The target was a DUF4198 domain-containing protein from the Vibrio harveyi group.

Target sequence: MIVLVEVFRDGQWQEANPQIGEMVRSTYSSGHVVEAAYMPSSEVPDALYPITLTQVDGAHSVNESLTRISATQGATIVLSGTVPIPDKAFITPIESINIATGGRTTLYKETQVINGVFQIELTLPAGKYRVTQELMNSELPKPFFSLEPIDIYITI

Starting minibinder: NRVSKEEFERILAELKELAKGLSEEQIKLIEAISRDVWENSTKENFLSLAEHQRRAIKKRLEAQQ

Predicted structure:
Amino acid sequence: MIVLVEVFRDGQWQEANPQIGEMVRSTYSSGHVVEAAYMPSSEVPDALYPITLTQVDGAHSVNESLTRISATQGATIVLSGTVPIPDKAFITPIESINIATGGRTTLYKETQVINGVFQIELTLPAGKYRVTQELMNSELPKPFFSLEPIDIYITI
Amino acid sequence: NRVSKEEFERILAELKELAKGLSEEQIKLIEAISRDVWENSTKENFLSLAEHQRRAIKKRLEAQQ
Repeated sequence: MIVLVEVFRDGQWQEANPQIGEMVRSTYSSGHVVEAAYMPSSEVPDALYPITLTQVDGAHSVNESLTRISATQGATIVLSGTVPIPDKAFITPIESINIATGGRTTLYKETQVINGVFQIELTLPAGKYRVTQELMNSELPKPFFSLEPIDIYITI
Repeated sequence: NRVSKEEFERILAELKELAKGLSEEQIKLIEAISRDVWENSTKENFLSLAEHQRRAIKKRLEAQQ
């Protein structure tokens, strides 16, 4: 979660609302600090912003399109990808699916986007997990993201 | 492309035999994950999963001793 946003203005960092092209420094509750130029889109696109995985680490099986991921319980999986939005932090919803009953619960993971790149670290109990376009947009006022469904299987 | 149903059932039976000694919940999870991957993923992913499940079963049974 971001706890402080500063803009470099008049030779110093100060707490202010950024203008296009200004350097922004975001401080997270974790202690991480991210600096990037403020570059909001000058136009809202007609299409949704695509979330694309580019790399999966810590899994023992991943398909070519990075949409079917398998790992062992206790492994740390790192999902890396892109989304063409300004730097921000948000909470990624991940659906936990009880395979026996089809029952579903939602897990939430803090996610940081820096220069259109994100990483999510996961260490999950054995089970099935899914991230979908509907889920990513479920708490937004209108659909904003596109995403190919991602299935994650965690074995014993 | 996927393994035949007959081959899937053979592999699953071998996994469940290896898993004797684990809880019923763990055995049900092994079966459910195996079937979902067999139905919804590639032959290569299913076979890789099966191998990793064999290893995980052995490790868990050894840890119970």

All structures and binding effects here were computed rather than measured, and may be mistaken.

## Mutant 1

L22F + L29M + I30L was predicted to underperform the template, the best design so far and initially the starting sequence. The changes exchanged hydrophobic side chains in a binder loop (22) and helix 2 (29 and 30). Neither design docked convincingly, so contacts could not explain the difference.

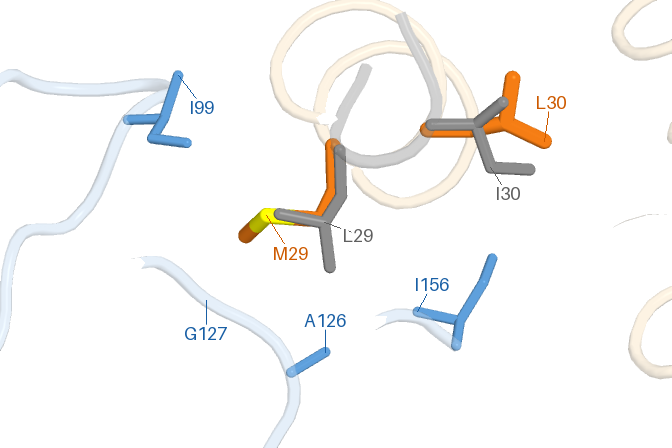
L29M and I30L beside target Ile99, Ala126, Gly127 and Ile156, with old side chains gray, new ones orange and target residues blue. These views use one predicted model apiece and draw its polar contacts as dashes; the text goes by what most predictions agree on, which may be fewer bonds.

## Mutant 2

For predicted binding, L29D + V37W was detrimental. It put a charge and a bulky ring in place of two aliphatic side chains on helix 2. The binder's placement remained uncertain, leaving the cause open.

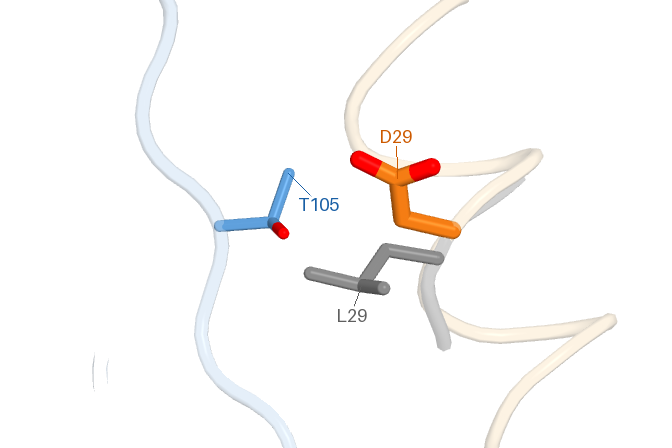
L29D with target Thr105, the old binder overlaid on the new pose.

## Mutant 3

Modelled binding under L22F + L29V + L49R was impaired. The loop gained an aromatic ring, helix 2 a shorter side chain and helix 3 a positive charge, but no dependable interface emerged.

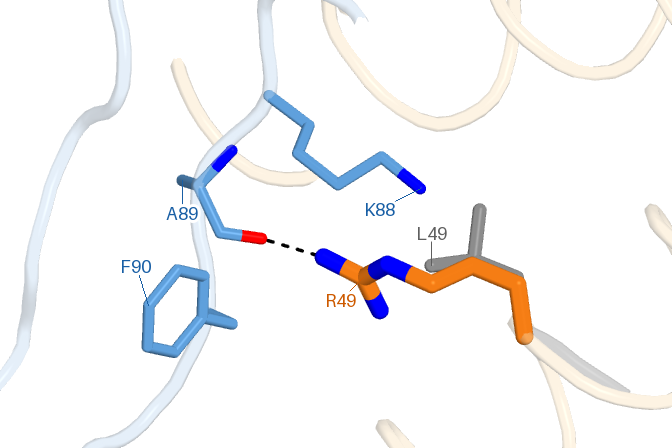
L49R with target Lys88, Ala89 and Phe90, the old binder overlaid on the new pose.

## Mutant 4

Built from the same template, L22V + N40Q + L49K was the weaker predicted binder. It shortened the loop side chain, lengthened an amide on helix 2 and charged helix 3. Again there were no trustworthy contacts to interpret.

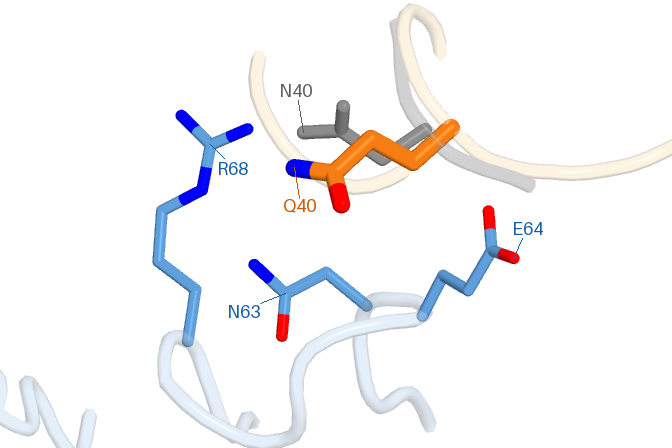
N40Q with target Asn63, Glu64 and Arg68, the old binder overlaid on the new pose.

## Mutant 5

When we introduced K28L + I33D, we saw far tighter predicted binding. Helix 2 now had a well-defined place on the target. Its Leu28 rested on target loop residues Ile99 and Ala100, while its Asp33 hydrogen-bonded to Ser70 and lay against Tyr153 and Thr155 on the target's strands.

Leucine plausibly suited the nonpolar loop better than lysine, and aspartate could accept a hydrogen bond where isoleucine could not. Their separate contributions were unresolved, and both entered the template.

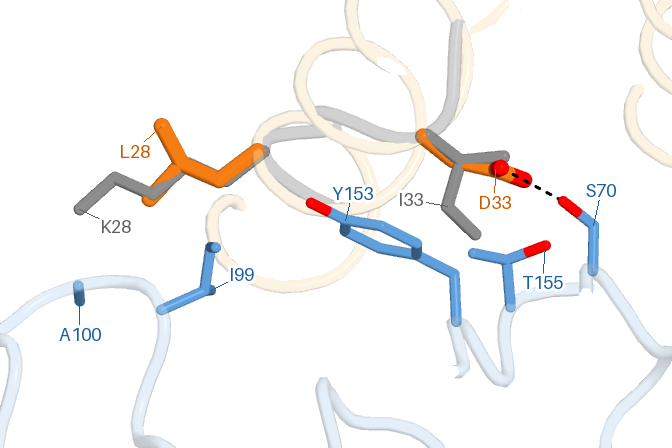
K28L and I33D with target Ser70, Ile99, Ala100, Tyr153 and Thr155, the old binder overlaid on the new pose.

## Mutant 6

Next came L29Y + D36T, which badly hurt predicted binding. In the template, Leu29 nestled against target Ile99, Ala126 and Gly127. Binder Asp36 formed a salt bridge with target Arg68 and a hydrogen bond with Tyr153, despite the like charge of target Asp151 nearby. The mutant no longer docked reliably, perhaps because tyrosine fitted poorly, threonine lacked the charge, or both.

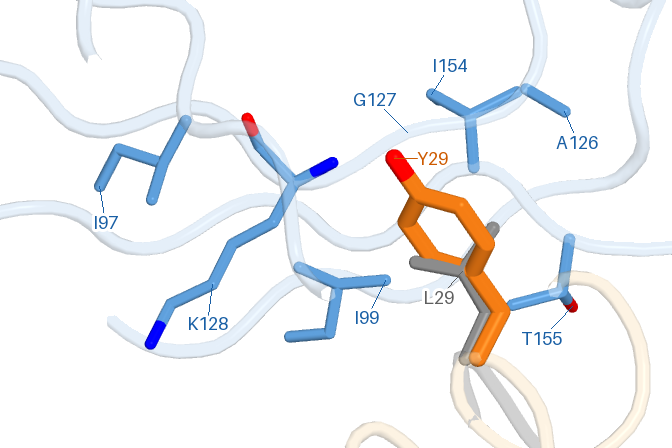
L29Y with target Ile99, Ala126, Gly127 and neighbors, the mutant overlaid on the earlier pose.

## Mutant 7

L22R + L29V + D36N fell far short of the template in the predictions, with no settled placement. Binder Leu22 had only grazed target Ile156, so the other changes seemed likelier causes. Valine had less reach than Leu29 toward the target's Ile99 and Ala126, and asparagine kept the size of Asp36 without its charge.

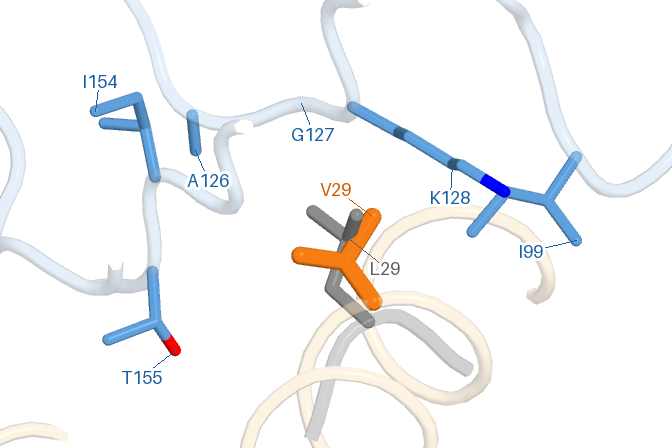
L29V with target Ile99, Ala126, Gly127 and neighbors.

## Mutant 8

L29F + D33I was strongly detrimental to modelled binding, and docking became uncertain. Restoring isoleucine at 33 removed the group that had hydrogen-bonded to target Ser70, while phenylalanine put a rigid ring where Leu29 had fitted. Either could have been responsible.

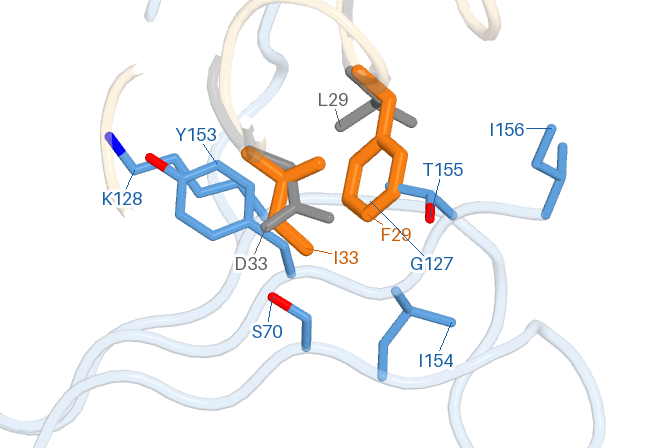
L29F and D33I with target Ser70, Gly127, Tyr153 and Thr155, the mutant overlaid on the earlier pose.

## Mutant 9

Predicted binding under L28E + D36N was greatly impaired. Binder Glu28 only brushed target Ile99 and Ala100, where leucine had packed. Binder Asn36 still touched target Arg68 and found a hydrogen bond to Ser70, but lost the salt bridge and the Tyr153 contacts.

Elsewhere, binder Glu24, Glu25 and Asp33 gained contacts with target Ala100, Asn98 and His60, respectively, while Ala32 left Ile99, Asp33 left Tyr153 and Asn40 left Arg68. The new contacts apparently could not compensate for the losses.

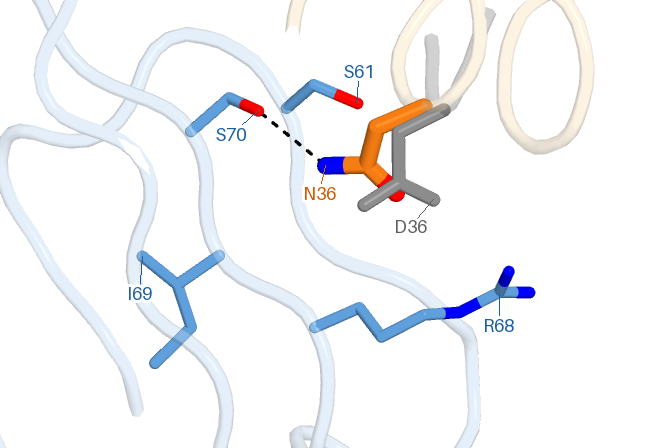
D36N with target Ser61, Arg68, Ile69 and Ser70, the old binder overlaid on the new pose.

## Mutant 10

Compared with its template, Q26D + R60E was the stronger predicted binder. Gln26 on helix 2 and Arg60 on helix 3 had only skimmed the target's last residue, Ile156, with Arg60 also brushing Gln73. Both replacements packed against Ile156, although binder Ile57 lost that contact and Asp36 lost its hydrogen bond to target Tyr153.

Closer packing may have helped, but the contacts did not show why acids should be preferred. Both changes were carried forward.

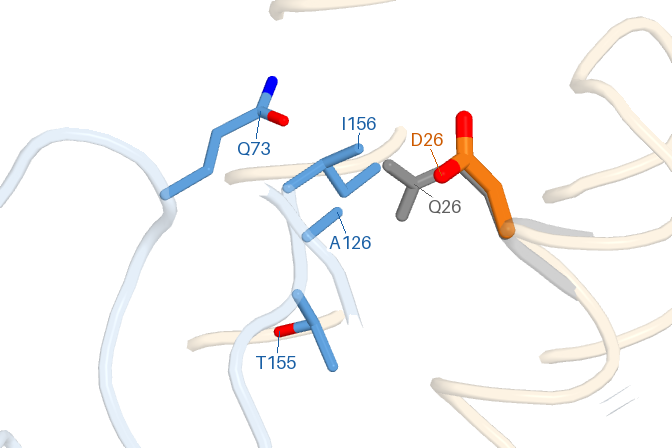
Q26D with target Gln73, Ala126, Thr155 and Ile156.

## Mutant 11

With L29I + A56V, we saw much looser predicted binding. Binder Ile29 kept leucine's partners and added target Thr155, and Val56 on helix 3 touched target Ile156 as alanine had. However, the binder shifted, separating its Leu28 from target Ile99 and its Asp36 from packing on Arg68. Both new side chains branched close to the backbone, which may have disturbed the fit.

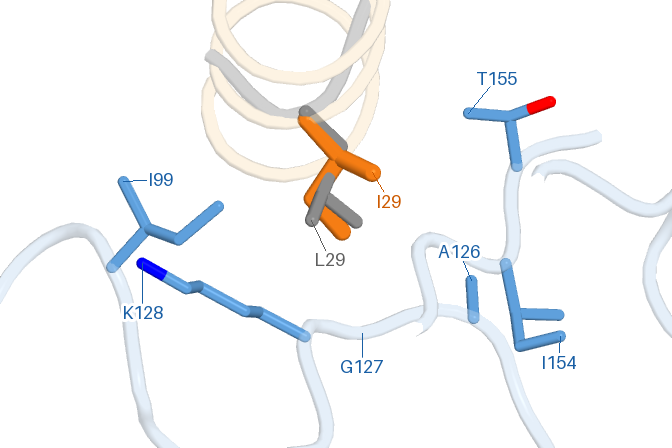
L29I with target Ile99, Ala126, Gly127 and Thr155.

## Mutant 12

Consider S4P + E25T + N40H, which helped predicted binding. Binder position 4, in a loop, had no consistent target contact before or after. Position 25 went from grazing target Ile99 and Ala126 to grazing Ile99 alone, and His40 lay against target Arg68 as asparagine had. A histidine ring can stack on arginine, but these similar contacts did not explain the gain. All three changes joined the template.

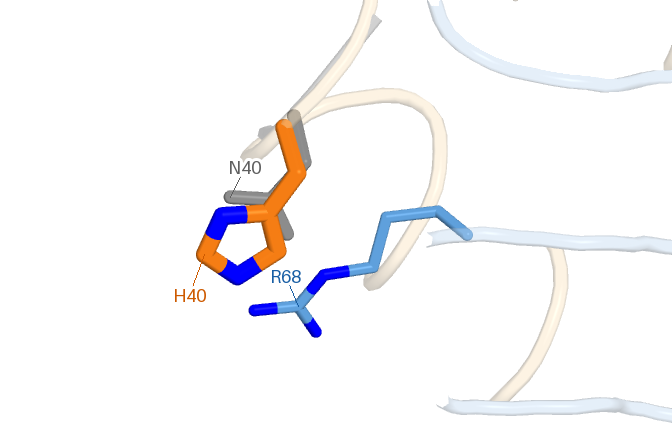
N40H with target Arg68.

## Mutant 13

L28F + L29N was predicted to underperform the template by a wide margin, and had no reliable docking position. The two binder leucines had together covered target Ile99, Ala100, Ala126 and Gly127. A larger ring and a polar amide probably matched this nonpolar patch less well.

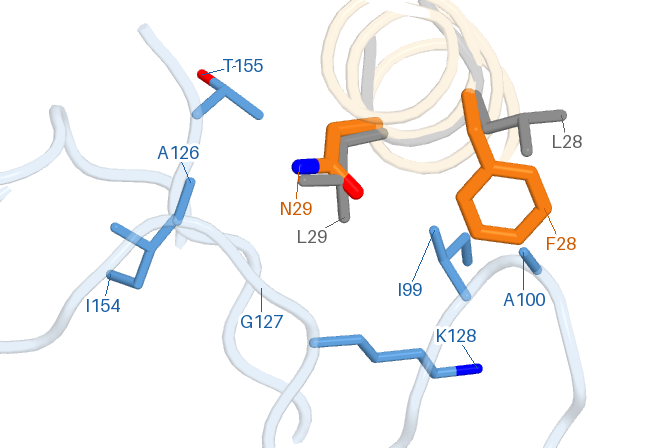
L28F and L29N with target Ile99, Ala100, Ala126 and Gly127, the mutant overlaid on the earlier pose.

## Mutant 14

For computed binding, L29F + I30K + D36Q was highly detrimental, leaving the placement undefined. Besides replacing Leu29 with a ring, it put a charge where binder Ile30 had packed on target Ile156 and neutralized the salt-bridge partner of target Arg68. Any of these could have mattered.

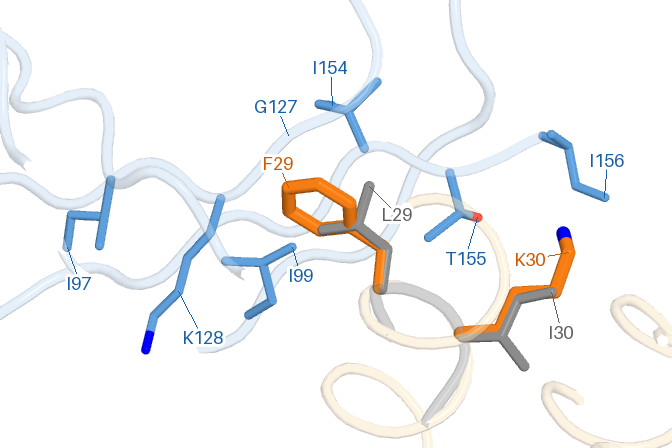
L29F and I30K with target Ile99, Gly127, Thr155 and Ile156, the mutant overlaid on the earlier pose.

## Mutant 15

Predicted binding under L29H + D36Y was severely impaired, and the model could not place the binder with confidence. Histidine was more polar and differently shaped than Leu29, while tyrosine could not reproduce the charge pairing of Asp36 with target Arg68.

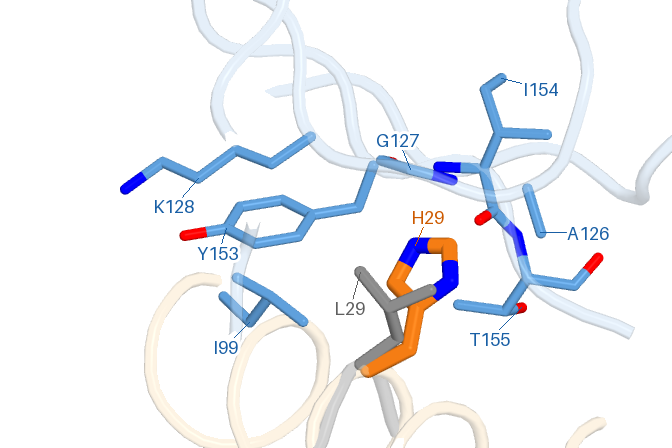
L29H with target Ile99, Ala126, Gly127 and neighbors, the mutant overlaid on the earlier pose.

## Mutant 16

The L29I + H52N mutant was a far weaker predicted binder than its template. On helix 3, His52 had hydrogen-bonded to target strand residues His60 and Thr72; asparagine still touched His60 but made neither bond. Binder Ile29 and Ile30 gained contact with target Thr155, while Leu28 again lost Ile99.

That loss accompanied L29I in both mutant 11 and this one, suggesting that leucine's shape mattered as well as its hydrophobicity. The missing hydrogen bonds may also have contributed.

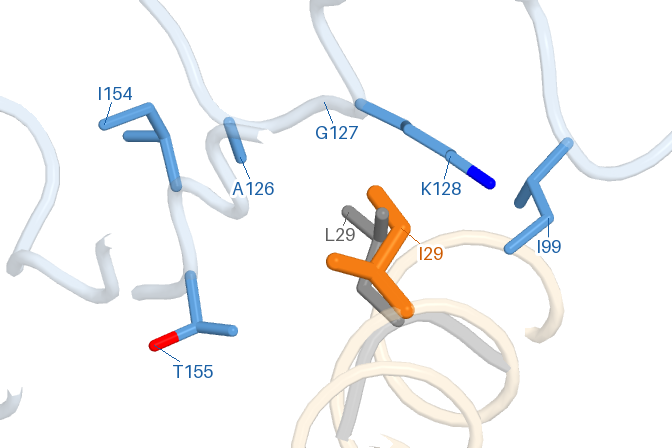
L29I with target Ile99, Ala126, Gly127 and Thr155.

## Mutant 17

Introducing D36W + H40Q + Q53H gave far looser predicted binding. Binder Trp36 still lay on target Arg68, but without the salt bridge or the Tyr153 contact, and Gln40 only brushed the arginine that His40 had packed against. On helix 3, His53 reached target Thr155, where glutamine had made no lasting contact. That addition apparently did not offset the weakened hold around Arg68.

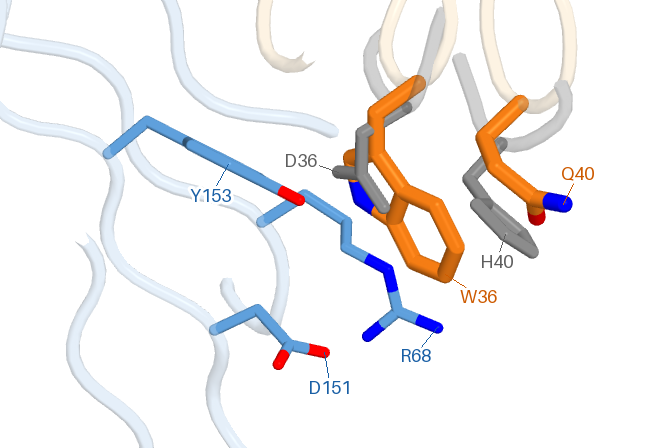
D36W and H40Q with target Arg68, Asp151 and Tyr153.

## What the predictions favored

The best design was mutant 12, carrying S4P + E25T + Q26D + K28L + I33D + N40H + R60E. It had a confidently modelled interface and was predicted to bind far better than the start.

Final sequence: NRVPKEEFERILAELKELAKGLSETDILLIEADSRDVWEHSTKENFLSLAEHQRRAIKKELEAQQ

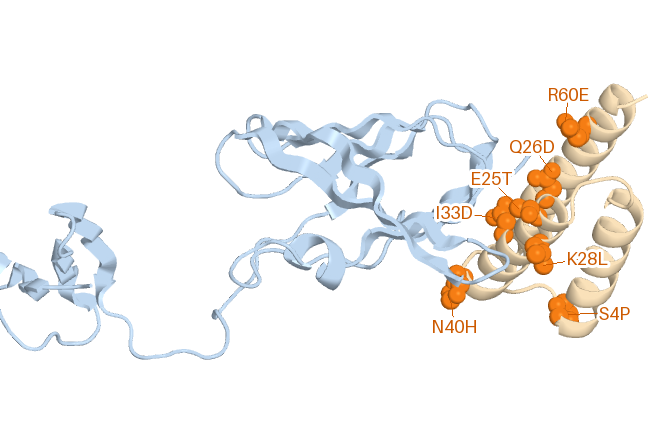
The final complex, with the target pale blue, the binder pale orange and side chains that differ from the start as orange spheres.

The predictions favored a helix 2 with nonpolar side chains toward the target's loops and acidic ones toward its strands. Binder Leu28, Leu29 and Ala32 covered the patch around target Ile99. Binder Asp33 hydrogen-bonded to target Ser70, Asp36 paired with Arg68, and both packed on Tyr153, with His40 also resting on Arg68. From helix 3, His52 hydrogen-bonded to target His60 and Thr72. Binder Asp26, Ile30, Ala56 and Glu60 surrounded target Ile156.

The predictions disfavored replacing Leu29, whether with aromatic, polar or other aliphatic residues, and removing the negative charge at 36. Mutants that gave up Leu28, Asp33 or His52 also fared much worse. Since every mutant combined changes, these preferences remained inferences, best supported at the repeatedly varied positions 29 and 36.